# Reshaping a nanobody against an Acinetobacter AAA domain protein

A lysine stood at the head of a helix, just beyond a short, proline-bearing loop. That was our landmark on the target, an AAA domain protein from Acinetobacter.

The target sequence: MKILVTGRPASGKSIFAKHLKTEYPDFTIIESDDCGLDRKWFYTSIKNTENCIVVVQHKKLIQVPIEFDKSYECTRLSNDMFQVNDGSNVEFFEFSKM

The starting nanobody: QVQLQESGGGLVQAGGSLRLSCAASGFTDSGAPMGWYRQAPGKEREFVAWIYRYGVLDYADSVKGRFTISRDNAKNTVYLQMNSLKPEDTAVYYCARDRGGSSSDQLYWGQGTQVTVSS

Predicted starting complex, target first:
């Protein structure tokens, strides 16, 4: 099972990915590096990891075909709150409670 | 040491234009994602525009079609061209740069430059 987590800078996406880890403890978090990490390594890691949570800032940064079973978009609402949209529902989270 | 220095803010009438600049110094990764946030009086800091690697751009819905972000890597400078300005665009504009880590929850911040749009 592959899960995608996207969001702008400071959107709570890394915090939400760690939250998902409490529900999916055996999943590997694979985060995109902002510093020019080898994109081949990033895509190979995703393809070789059956159960993973992939974290990227923008979905257009994934330039190869990868199928995700679940997708979440994180959006900052305030200093204290962010929302998570799974395509059907929106859930609200407090930064301090995560 | 690393530094982000904004310039180009000022007072402008509604419908006018401004161009903000952010000069980056002391950074070793010239291609790190950068962009702009803003904070209006009594409000929280909000996303405006971002330039990712590989030419990927992102804009807040409130500024799409009016603002354009660009980058000159030779000058280590990021620009925000702001057209069709509205009173709602009045804010302190902050330059920001990714610190590393894919999440970008930690950013470098500039000092800010004031933009005031009069009706």
């Amino acid at each position: 099972m592959k899960i995608l987590v996207t969001g702008r800078p400071a959107s709570g996406k890394s915090i939400f990915a760690k939250h998902l880890k409490t529900e999916y403890p055996d999943f590997t978090i694979i985060e995109s590096d902002d510093c020019g990490l080898d994109r081949k390594w990033f895509y190979t890691s995703i393809k070789n990891t059956e159960n993973c949570i992939v974290v990227v800032q923008h979905k257009k940064l994934i330039q190869v075909p990868i199928e995700f079973d679940k997708s979440y978009e994180c959006t900052r609402l305030s200093n204290d709150m962010f929302q998570v949209n799974d395509g059907s529902n929106v859930e609200f989270f407090e930064f301090s409670k995560m | 040491q690393v530094q982000l220095q904004e310039s180009g803010g000022g007072l402008v009438q509604a419908g006018g234009s401004l161009r903000l600049s952010c000069a980056a110094s002391g950074f070793t990764d010239s291609g790190a994602p950068m962009g702009w946030y803003r904070q209006a009086p009594g409000k929280e800091r909000e996303f405006v525009a971002w330039i990712y690697r590989y030419g990927v751009l992102d804009y807040a819905d409130s500024v799409k079609g009016r603002f354009t972000i660009s980058r000159d890597n030779a000058k280590n400078t990021v620009y925000l061209q702001m057209n069709s300005l509205k009173p709602e665009d009045t804010a302190v504009y902050y330059c920001a740069r990714d610190r590393g880590g894919s999440s970008s929850d930690q950013l470098y911040w500039g000092q800010g430059t004031q933009v005031t749009v009069s009706s």

Every structure and binding effect here was computed, and none was measured. Numbering runs sequentially along each chain, without an antibody scheme. Each round mutated the parent sequence, the best design so far, and only improvements were carried forward.

## Round 1: Y54W

We began in the binder's CDR2, where Y54 rested against target R39. The predicted effect of Y54W on binding was a large improvement, and it entered the parent sequence. Tryptophan reached target F42 and L61 as well, probably burying more nonpolar surface. Elsewhere, binder D105 gained a salt bridge to target K13.

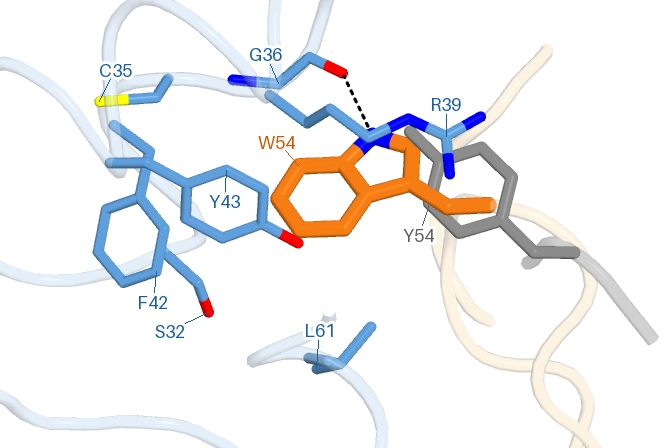
Y54W near target R39, F42 and L61, with the old side chain gray, the new one orange and target residues blue. Dashes in these pictures mark polar contacts in a single prediction; some don't hold up in repeat predictions, and the text doesn't count them.

## Round 2: R53K

Next door, binder R53 lay against target G36. Looking at R53K, the computed verdict was neutral. Lysine kept the charge and hydrogen-bonded to the target backbone at S32 and G36, apparently an even trade.

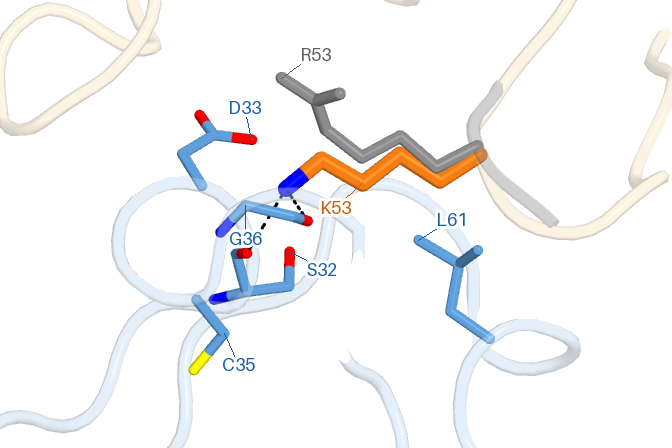
R53K beside target S32, D33 and G36.

## Round 3: S102D

In CDR3, binder S102 touched target E31. With S102D applied, binding was predicted to stay flat. Aspartate only grazed target E31 and D34, perhaps too loosely for the like charges to matter.

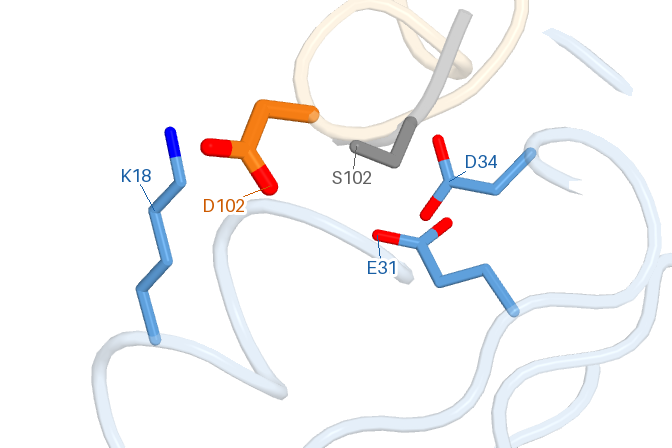
S102D with target K18, E31 and D34.

## Round 4: W54V

Binder W54 spanned target R39, F42 and L61. For modelled binding, W54V was very harmful. Valine merely brushed target L61 and Q63, suggesting that hydrophobicity without reach was insufficient.

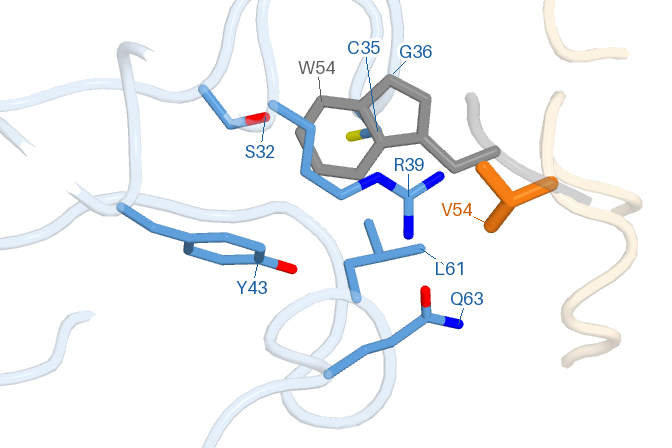
W54V amid target R39, L61 and Q63.

## Round 5: D105Y

Binder D105, in CDR3, paired with target K13, hydrogen-bonded to the S14 backbone and touched A10 and G12. Against the parent sequence, the expected effect of D105Y was a reduction in binding. Tyrosine contacted only target I15, probably a poor exchange for a carboxylate's polar bonds.

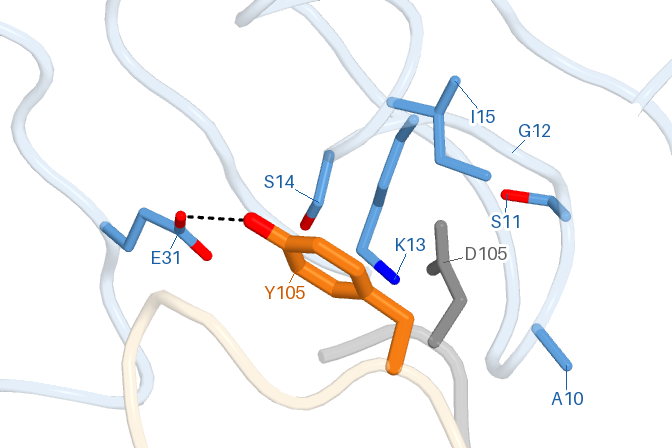
D105Y alongside target K13, S14 and I15.

## Round 6: W54G

W54G removed the binder ring that covered target R39, F42 and L61. The predicted verdict was strongly unfavorable. Glycine held no lasting contact, and binder D105 lost its salt bridge, so the cost may have extended beyond the missing ring.

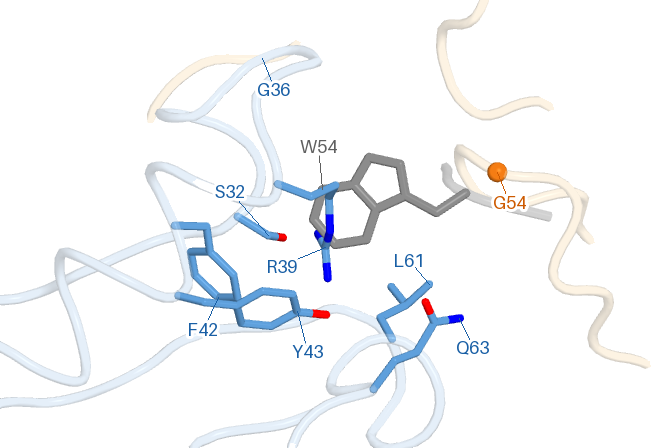
W54G with target R39, F42 and L61.

## Round 7: R53K/L107I

Binder R53 touched target G36, while L107, in CDR3, leaned on target P9. With R53K/L107I applied, computed binding fell sharply. Lysine made its earlier backbone bonds, and isoleucine met target P9 and A10. Since R53K alone had been neutral, the likely cause was isoleucine or the pairing.

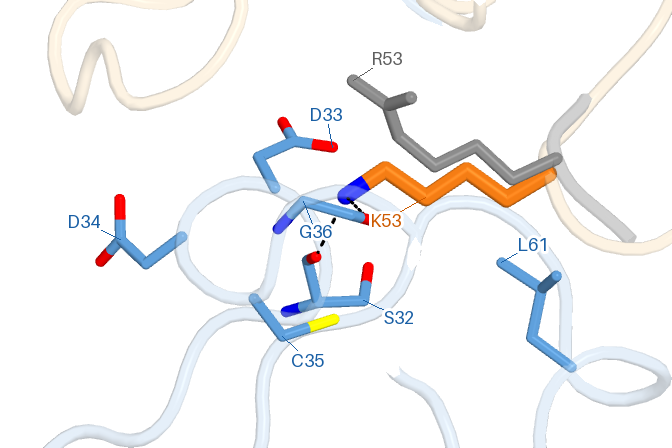
The R53K mutation near target S32 and G36.

## Round 8: L107I

Now binder L107, on target P9, changed alone. For predicted binding, L107I was very harmful. Isoleucine kept P9 and added target A10, while binder D58 lost contact with target H58. Branching closer to the backbone may have strained the fit, but the contacts did not explain so large a loss.

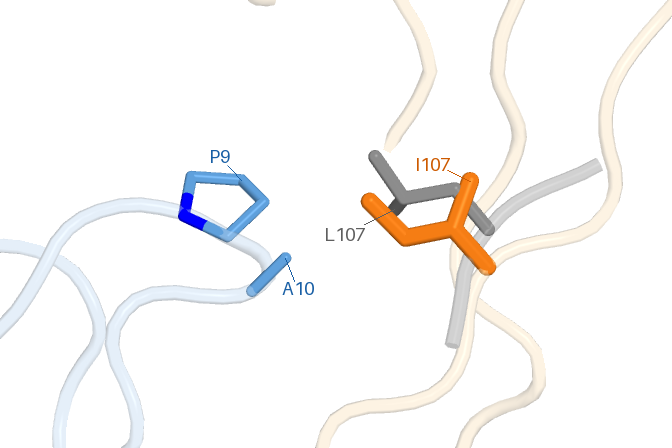
L107I against target P9 and A10.

## Round 9: D98E/L107I

Binder D98, in CDR3, hydrogen-bonded to target Q57 near the like-charged D33, and binder L107 sat on target P9. The modelled effect of D98E/L107I was an improvement, and both mutations joined the parent sequence.

Glutamate, one carbon longer, kept those neighbors while reaching target P9 and forming a salt bridge with K13. Isoleucine again touched target P9 and A10. Because L107I alone had hurt, D98E appeared to drive the gain, plausibly through that bridge, although it was never tried alone.

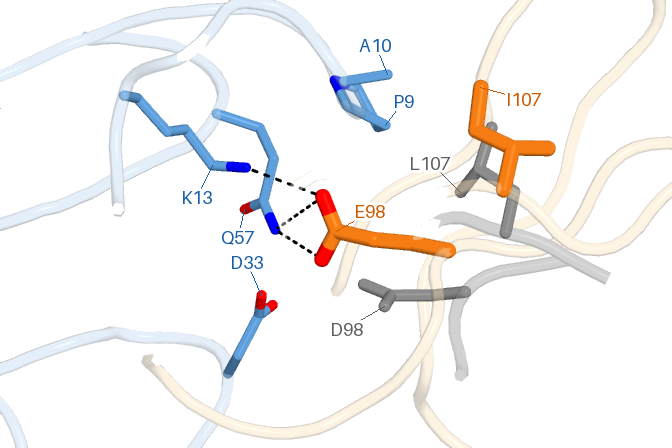
D98E/L107I with target P9, A10, K13, D33 and Q57.

## Round 10: R53T/G101Y

Binder R53 now bonded to the target backbone at S32, D33 and G36, while G101, in CDR3, skimmed target D34. Looking at R53T/G101Y, the computed verdict was strongly unfavorable. Threonine touched only target L37, and tyrosine scarcely met D33 and D34. The lost backbone bonds were a plausible cause, but neither mutation was isolated.

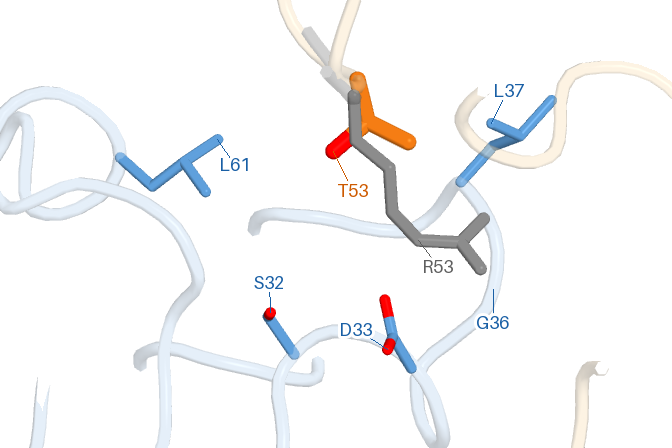
R53T near target S32, D33, G36 and L37.

## Round 11: W54G

In this parent sequence, binder W54 covered target R39, F42 and L61, and its backbone bonded to Q63. With W54G applied, predicted binding dropped steeply. Only a faint contact with target R39 remained, and the revised CDR3 apparently could not compensate.

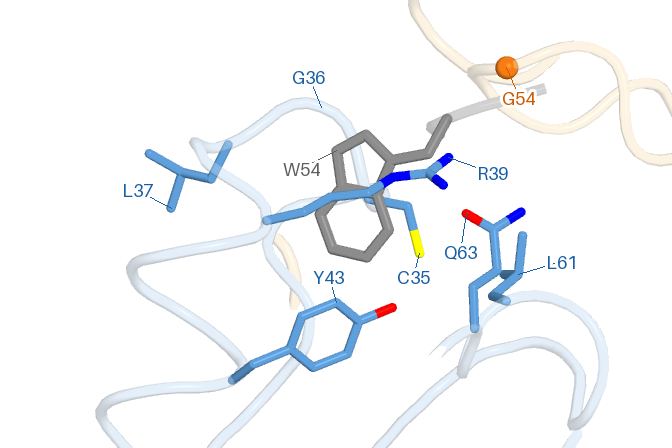
W54G among target R39, L61 and Q63.

## Round 12: Y52S

Binder Y52, in CDR2, nestled among target P9, Q57, H58 and L61. For expected binding, Y52S was very harmful. Serine hardly reached target Q57 and L61, probably leaving a gap where the ring had been.

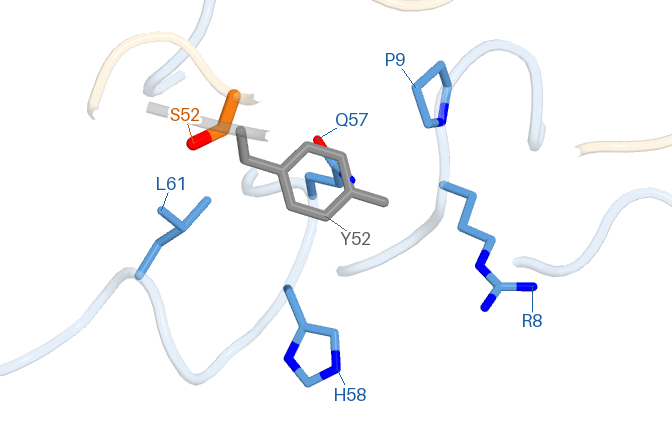
Y52S with target P9, Q57, H58 and L61.

## Round 13: W54V

W54V again replaced the binder tryptophan lying on target R39, F42 and L61. Its predicted effect was a large reduction in binding. Valine made only glancing contacts with target R39, L61 and Q63, once more suggesting a need for a broad side chain.

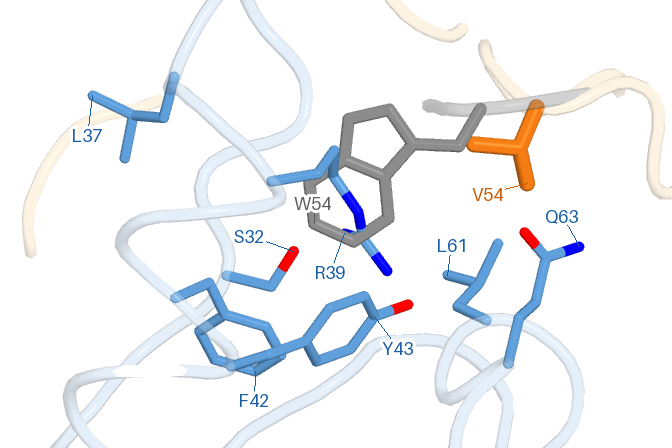
W54V beside target R39, F42, L61 and Q63.

## Round 14: S103R

Binder S103, in CDR3, lightly brushed target K18. Looking at S103R, the modelled verdict was neutral. Arginine found no stable partner, presumably remaining in solvent.

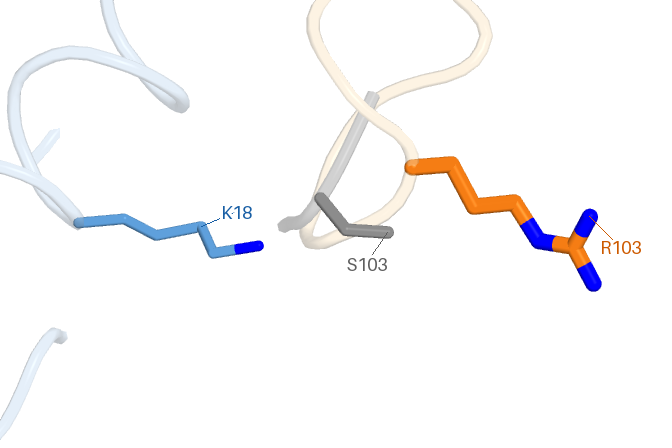
S103R and target K18.

## Round 15: Y52Q

We returned to binder Y52 and its target neighbors P9, Q57, H58 and L61. With Y52Q applied, computed binding went far down. Glutamine hydrogen-bonded to target Q57 and touched L61, but lost P9 and H58. A polar bond seemed no substitute for aromatic packing.

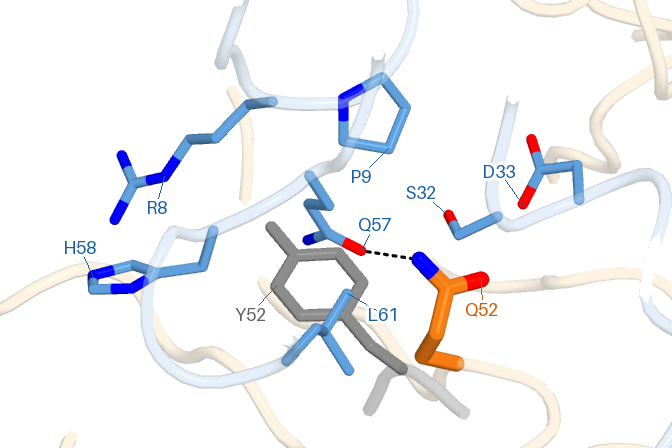
Y52Q amid target P9, Q57, H58 and L61.

## Round 16: R53N

Binder R53 held the target backbone at S32, D33 and G36. For predicted binding, R53N was very harmful. Asparagine retained only the G36 bond. Shorter and uncharged, it probably suited this acidic stretch less well.

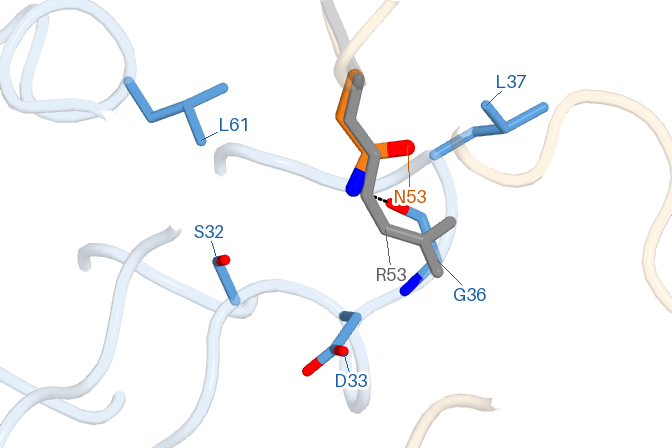
R53N alongside target S32, D33 and G36.

## Round 17: R53K

R53K replaced the same arginine, with its three backbone bonds, in a binder now carrying E98 and I107. The expected effect on binding was an improvement, and lysine entered the parent sequence.

It bonded to the target backbone at S32 and G36 and lay against S32 and L37, while binder W54 also gained target L37. The mutation had been neutral in round 2, so its benefit seemed to depend on the surrounding interface.

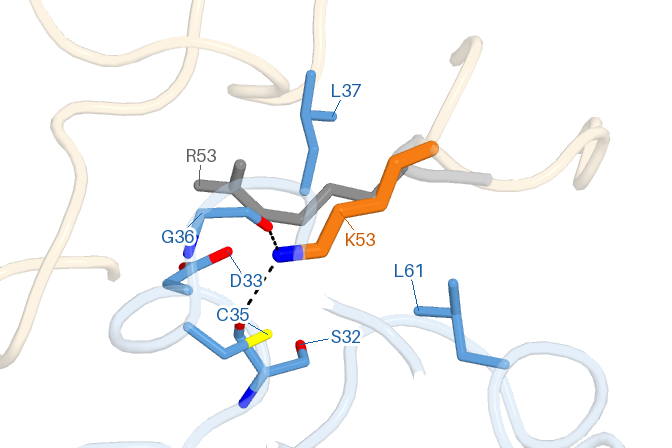
R53K with target S32, G36 and L37.

## Round 18: P33S/S104G

Binder P33, in CDR1, rested on target P9 and Q57, while S104, in CDR3, hydrogen-bonded to target K13 and S14. Looking at P33S/S104G, the predicted verdict was strongly unfavorable. The new serine only skimmed target Q57, and the glycine, target I15. Lost packing, lost bonds or looser loops could each have contributed.

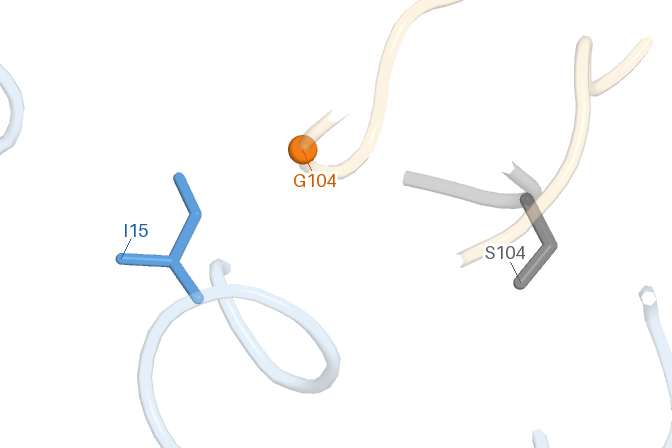
S104G near target I15, with the old binder overlaid on the new pose.

## Round 19: D58S/S104D

Binder D58, in CDR2, formed a salt bridge with target R8 and touched H58, while binder S104 bonded to target K13 and S14. With D58S/S104D applied, modelled binding fell sharply. The pose shifted, with binder S58 hydrogen-bonding to target R8 and Q57 and binder D104 left without a steady partner. Either mutation, or both, could have been responsible.

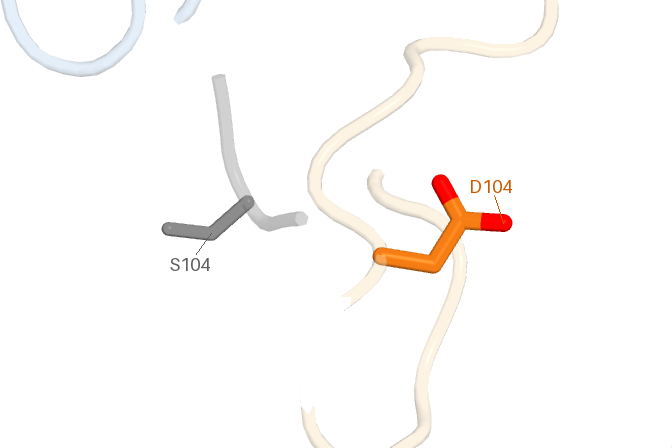
S104D, with the old binder overlaid on the new pose.

## The design with R53K/Y54W/D98E/L107I

The best design came from round 17 and was predicted to bind far better than the start, with a confidently modelled interface.

Its sequence: QVQLQESGGGLVQAGGSLRLSCAASGFTDSGAPMGWYRQAPGKEREFVAWIYKWGVLDYADSVKGRFTISRDNAKNTVYLQMNSLKPEDTAVYYCARERGGSSSDQIYWGQGTQVTVSS

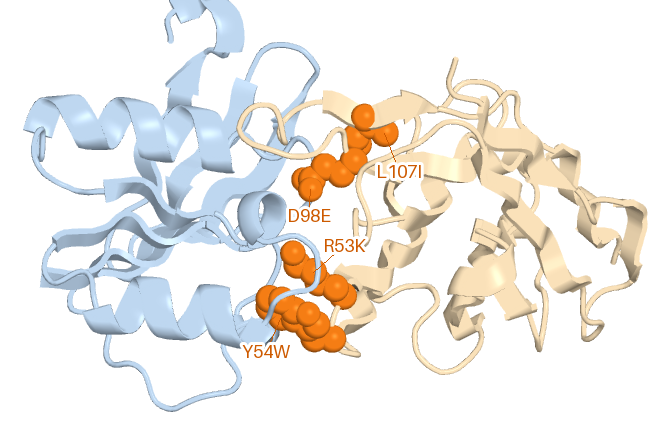
The final complex, with the target pale blue, the binder pale orange and the mutated side chains as orange spheres.

So what did this target want? In the binder's CDR2, the predictions favored two aromatics: W54 across target L37, R39, F42 and L61, and Y52 against target P9, Q57 and H58. Between them, they favored a long, positive side chain bonding to the target backbone, ultimately lysine.

In CDR3, they favored E98 reaching our landmark lysine, target K13, and aspartate over tyrosine at binder position 105, beside the target's backbone at G12 to I15. Binder I107 succeeded only alongside E98. Binder P33, D58 and S104 looked worth keeping for packing, a salt bridge and hydrogen bonds respectively, though that evidence came from paired mutations.

The predictions argued against shrinking binder positions 52 and 54 or placing a short, neutral residue at 53, and the charges tried at peripheral positions 102 and 103 offered no gain.